# Nanobody mutations at the helical face of a carrier domain

## Target and site

The target was a carrier domain-containing protein from Pseudoalteromonas rubra, possibly one domain of a longer chain. Its site was a largely helical surface where hydrophobic and acidic side chains lay close together.

Target sequence: MKSEIENLPFYRVLCEAIENVQAESLSVFTSLESEDDLHNMSIQRLGLDSVQIFELVGNIEDLFSITLSDAQVFECKTLGELRSLCEENGVC

Starting nanobody (VHH): QVQLVESGGGVVQAGGSLRLSCAASGSNFRILNMAWYRQAPGNVRRLVAAIRSKTGFTNYEDSVRGRFTISRDNAENTVSLQMNSLKPEDTAIYYCNVSYRDLDLRRLYRSWGQGTQVTVSS

Folding the sequences together gives this model.
Amino acid sequence: MKSEIENLPFYRVLCEAIENVQAESLSVFTSLESEDDLHNMSIQRLGLDSVQIFELVGNIEDLFSITLSDAQVFECKTLGELRSLCEENGVC
Amino acid sequence: QVQLVESGGGVVQAGGSLRLSCAASGSNFRILNMAWYRQAPGNVRRLVAAIRSKTGFTNYEDSVRGRFTISRDNAENTVSLQMNSLKPEDTAIYYCNVSYRDLDLRRLYRSWGQGTQVTVSS
Repeated sequence: MKSEIENLPFYRVLCEAIENVQAESLSVFTSLESEDDLHNMSIQRLGLDSVQIFELVGNIEDLFSITLSDAQVFECKTLGELRSLCEENGVC
Repeated sequence: QVQLVESGGGVVQAGGSLRLSCAASGSNFRILNMAWYRQAPGNVRRLVAAIRSKTGFTNYEDSVRGRFTISRDNAENTVSLQMNSLKPEDTAIYYCNVSYRDLDLRRLYRSWGQGTQVTVSS
């Protein structure tokens, strides 16, 4: 894991949110080399079903103190799209 | 932790309807999500429908979309599954599932119901 990625607030929150839902999914991040690698990663690689996506959304909302549209989250294909959605809803 | 009480289920003719209900109880918890899963003989347990307690947003397995309706009552911590136009392939044990946050431990937990049999005869 590159230190550049480890210091991204979005990455830190995302990892905490995922760990509570399915810690095994964090293994997909072990080979990341750049911020672009993170943002281009397909959300489907996390292997979460729709209940787990609801859990993930709830965790992200709590950690960032924001509200996300469930429909928009389910429309996201990549982690970059999810980050953009969070930013549109108040995350810096 | 959170205990689940399921009701409903039974035997019904194809084309018929059933309504399942599940109530969650416990202390110092917040329901995040409620769901129904089913397991047919010889198969793995699969998600049927889920509802997010905060928003009421729902998601359904493709084979039940338009026939089944999941709903919740946040005041009673209850989830229901209205099953219409039932088919023999809907025969399975149906399990209630609840995702909740324990407010003392501040962690996500899941609870499962005991399961209720639904049998659809042709």

All structures and binding effects reported here were computed, and none was measured. Numbering is sequential along each chain and follows no antibody scheme. Each round mutated the incumbent, the best design so far, and was compared with it.

## The CDR loops around target F54 and E55

Round 1 combined T58I in CDR2 with S99Q in CDR3. Binder T58 had no stable contact, while S99 hydrogen-bonded to target E55. The pair was predicted to impair binding greatly. Q99 hydrogen-bonded to target N20 instead, I58 made no lasting contact, and the pose shifted, breaking the salt bridge from binder K54 to target E61. The longer glutamine may have displaced the binder.

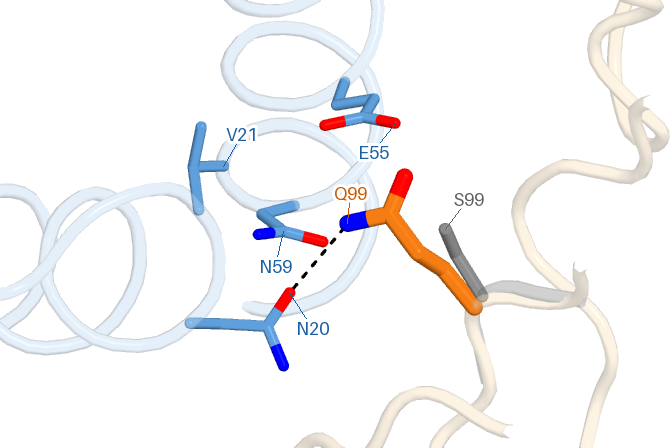
S99Q near target N20, V21, E55 and N59, with the old binder laid onto the new pose (old side chain gray, new orange, target residues blue). Here and below, any dashes link polar atoms that lie close in one sampled model; the discussion ignores those that don't recur across predictions.

Round 2 introduced N33A in CDR1 and R101F in CDR3. N33 had rested on target F54, and R101 had bonded to target N59 and D62. Predicted binding improved, and both mutations were kept. A33 still touched target F54, F101 had no consistent partner, and binder R110 gained contacts with target D49 and V51. Neither mutation could be credited alone.

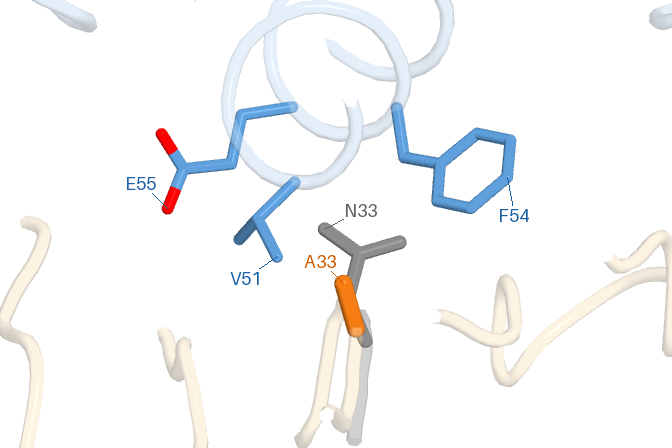
N33A beside target V51, F54 and E55.

In round 3, R52H replaced a CDR2 arginine that lay against target F54 and V57 and formed salt bridges with E61 and D70. A large loss of binding was predicted. Histidine retained target F54 and hydrogen-bonded to D70, but was probably too short and too weakly charged to bridge both acids.

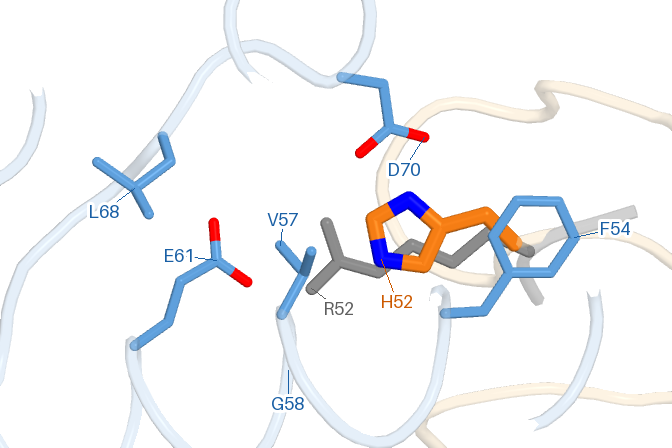
R52H among target F54, V57, E61 and D70.

Round 4 paired F57V in CDR2 with S99R. Binder F57 had covered target F54, D70, A71 and F74, and S99 had bonded to target E55. The mutations were predicted to impair binding severely, and no reliable pose emerged. Lost aromatic packing or crowding at position 99 could have been responsible.

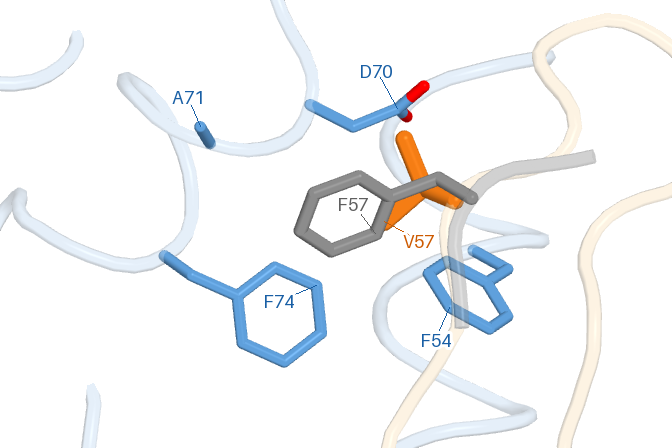
F57V, laid onto the earlier design's pose, near target F54, D70, A71 and F74.

Round 5 tested S99T and L108I, at two CDR3 residues that contacted target E55. Predicted binding was greatly impaired. T99 lost the hydrogen bond and only grazed target V51, while I108 brushed target N20 and E55. Branching near the backbone may have fitted poorly at either position.

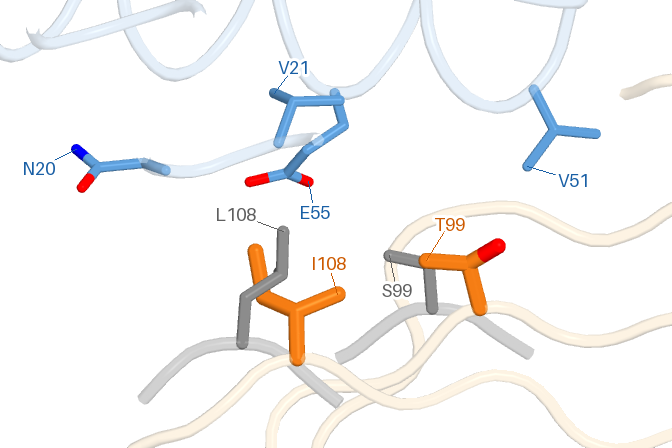
L108I and S99T near target N20, V21, V51 and E55.

## CDR2, CDR3 and the edges of the site

In round 6, K54R altered a CDR2 lysine that formed a salt bridge with target E61. This was predicted to improve binding, and the variant became the incumbent. Arginine kept the bridge, lay against target T67 and hydrogen-bonded to the L68 backbone. Its broader charged group apparently served both the acid and the neighboring loop.

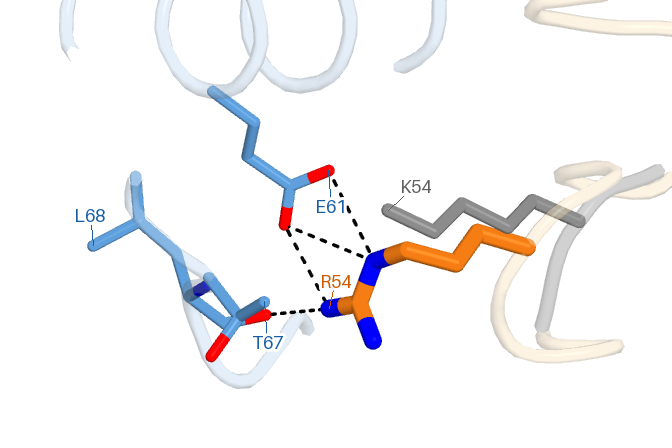
K54R beside target E61, T67 and L68.

Round 7 made R52L, at the arginine linking target F54, E61 and D70. The mutation was predicted to impair binding sharply and left the pose uncertain. Leucine could pair with neither acid, suggesting that hydrophobic packing was insufficient here.

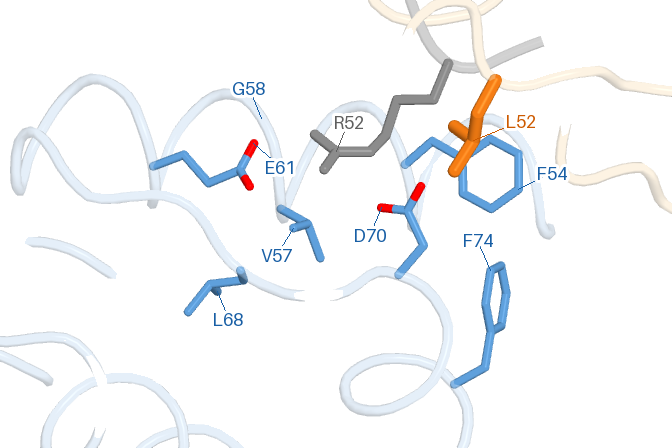
R52L near target F54, E61 and D70.

Round 8 combined R52T, at the same bridging arginine, with R107Y, at a CDR3 residue that only skimmed target N20. Binding was predicted to suffer heavily. Y107 settled against target N20, but T52 retained only target F54, and binder R106 lost its salt bridge to target E16. Losing the R52 bridges was a likely cause, though the tyrosine's effect was not isolated.

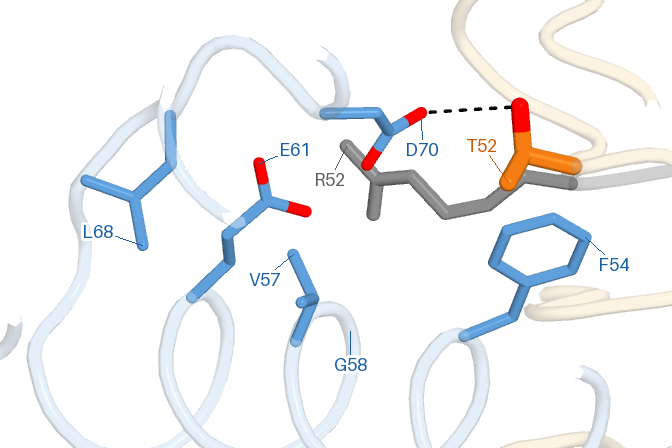
R52T near target F54, E61 and D70.

Round 9 changed the lightly touching neighbor of target N20 on its own, with R107K. Predicted binding improved, so the lysine was carried forward. It touched target N20 just as faintly, and the contacts did not explain the gain.

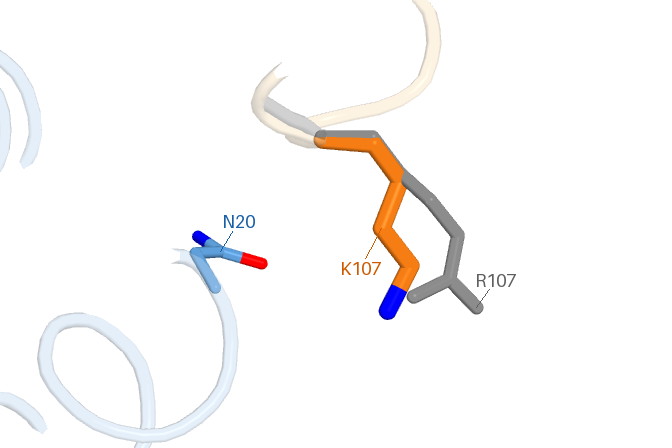
R107K beside target N20.

In round 10, R52S replaced an arginine that now hydrogen-bonded to the target L68 backbone as well as contacting F54, E61 and D70. The predicted impairment was large. Serine touched target F54 and hydrogen-bonded to D70, but both salt bridges were gone, again pointing to a need for length and positive charge.

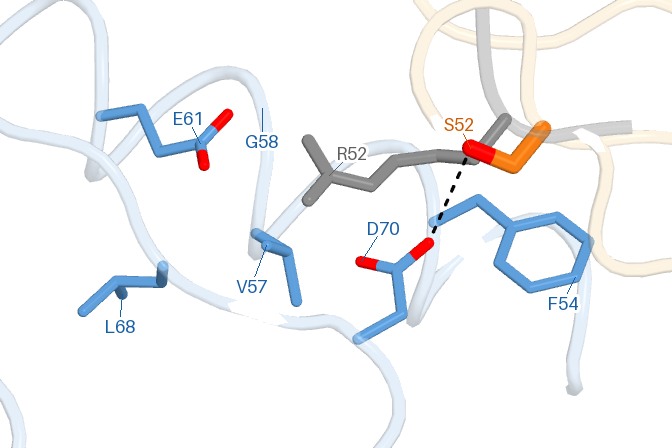
R52S among target F54, E61, L68 and D70.

## The aromatic patch and the acidic helix

Round 11 introduced F57Y and S99G. Binder F57 had rested on target F54, D70 and F74, and S99 had hydrogen-bonded to target E55. The pair was predicted to impair binding. Tyrosine preserved the packing and added target A71, but glycine scarcely reached target E55, and binder F101 lost contacts it had by then formed with target N59, D62 and L63. A looser CDR3 was a plausible explanation.

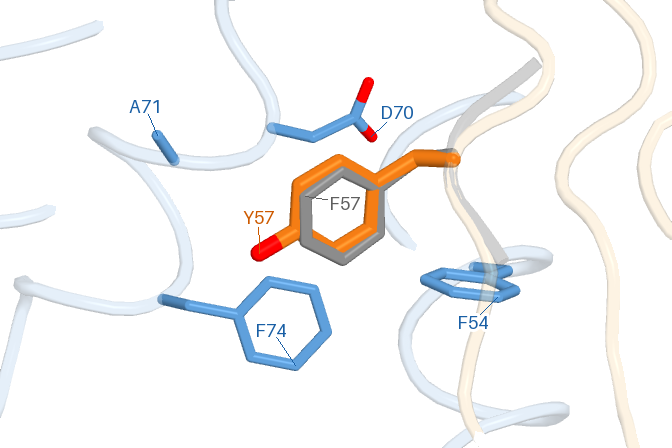
F57Y against target F54, D70, A71 and F74.

Round 12 tested A33F, where alanine made only marginal contact with target F54 and E55. Predicted binding fell steeply. The ring reached target V51 and F54, but binder A50 lost target F54 and binder R52 lost its bond to the target L68 backbone. The added bulk probably pushed neighbors out of place.

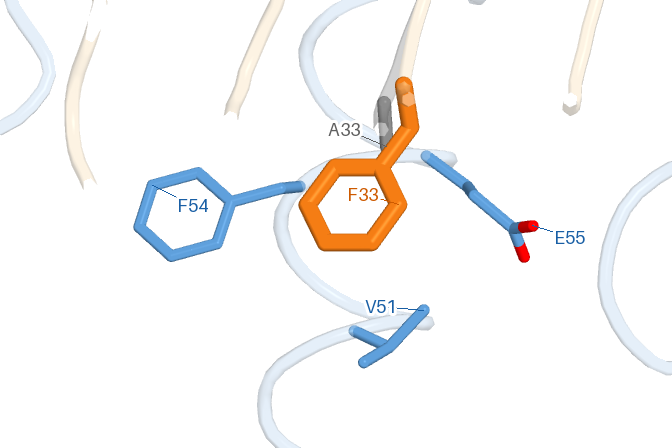
A33F beside target V51, F54 and E55.

In round 13, R30P removed a CDR1 arginine that formed a salt bridge with target D62. The mutation was predicted to leave binding essentially unchanged and was not adopted. Proline hardly touched target D62, but binder R54 picked up a bridge to that acid, perhaps compensating.

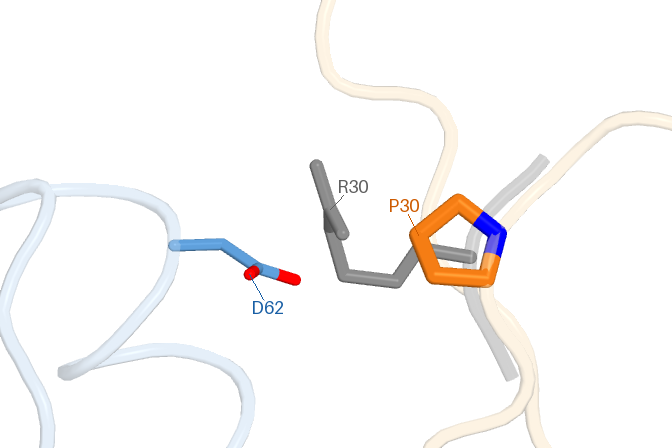
R30P beside target D62.

Round 14 combined R30K and S99A, at the partners of target D62 and E55, respectively. Together they were predicted to impair binding markedly. K30 held no stable contact, and A99 touched target E55 without a hydrogen bond. Because proline had been tolerated at position 30, the missing serine hydroxyl was the likelier, though unproven, cause.

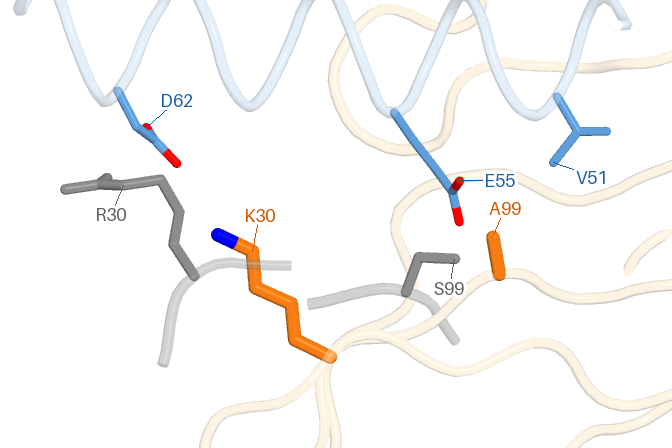
S99A and R30K near target V51, E55 and D62.

Round 15 paired A33E with R110S in CDR3. A33 had sat at the fringe of target F54 and E55, while R110 had bonded to target E55 and the V21 backbone. A severe impairment of binding was predicted, with no dependable pose. Adding an acid near target E55 while removing its positive partner may have created repulsion.

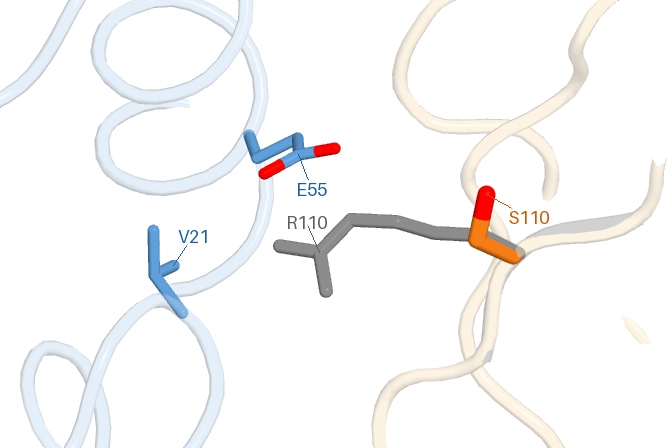
R110S, laid onto the earlier design's pose, near target V21 and E55.

Round 16 made L32F in CDR1 and R106K in CDR3. L32 had lain across target E55, G58 and N59, and R106 had formed a salt bridge with target E16. These mutations were predicted to impair binding. F32 retained only target G58, and K106 had no lasting partner, so either loss could have contributed.

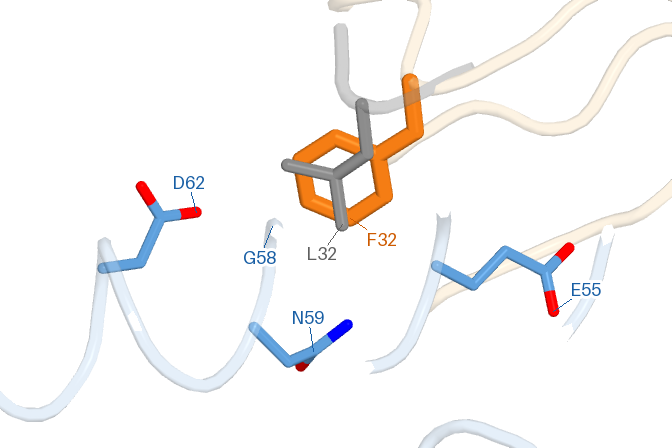
L32F near target E55, G58, N59 and D62.

In round 17, L32R alone replaced the leucine spanning target E55, G58 and N59. Predicted binding was strongly impaired. Arginine kept target G58, hydrogen-bonded to N59 and formed a salt bridge with D62, but binder R52 and R54 lost contacts with target L68 and T67, respectively. Leucine's compact fit seemed to matter more than the added bonds.

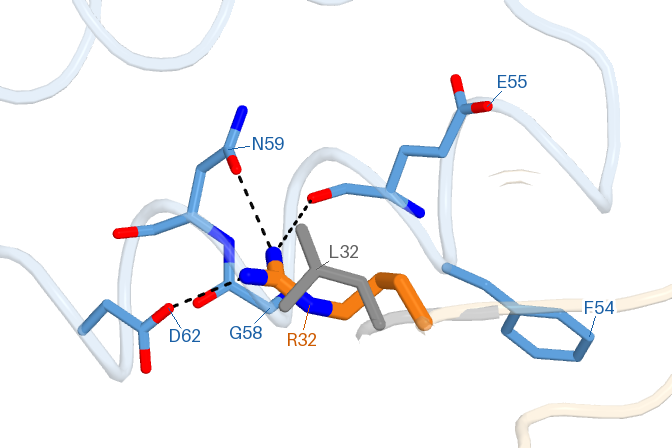
L32R near target F54, E55, G58, N59 and D62.

## The complete interface

The best design came from round 9 and carried N33A, K54R, R101F and R107K. It was predicted to bind far better than the starting nanobody, with a confidently modelled interface.

Final sequence: QVQLVESGGGVVQAGGSLRLSCAASGSNFRILAMAWYRQAPGNVRRLVAAIRSRTGFTNYEDSVRGRFTISRDNAENTVSLQMNSLKPEDTAIYYCNVSYFDLDLRKLYRSWGQGTQVTVSS

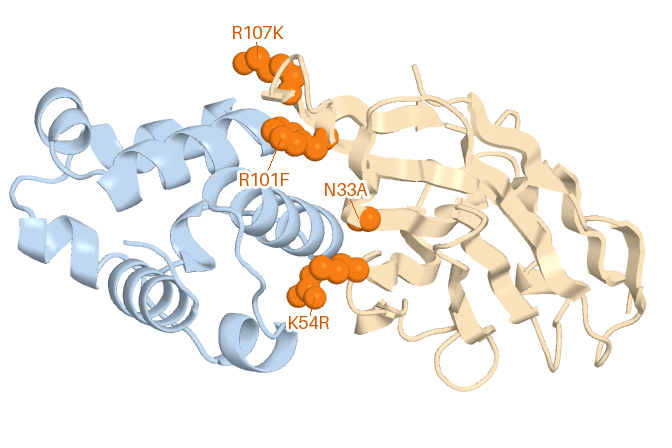
The final complex, with the target pale blue, the binder pale orange and side chains that differ from the start as orange spheres.

The predictions favored hydrophobic cover for target F54 and F74, bordered by arginines facing the acids. Binder R52 had the clearest role, spanning target E61 and D70, and every replacement impaired predicted binding. Binder R54 reinforced target E61 and reached the L68 backbone, while binder F57 covered the aromatic patch.

Around target E55, the favored binder residues were a small hydroxyl side chain at 99, arginine at 110 and leucine at 32 and 108. Every variant lacking S99 fared worse, although each carried a second mutation. The predictions also favored alanine at binder position 33 together with phenylalanine at 101, and lysine at 107, whereas position 30 tolerated proline.

The changes to avoid were a shorter or neutral side chain at binder position 52, bulk at 32 or 33 and, more tentatively, added negative charge near target E55. New contacts did not improve predicted binding when they came at the expense of this arrangement.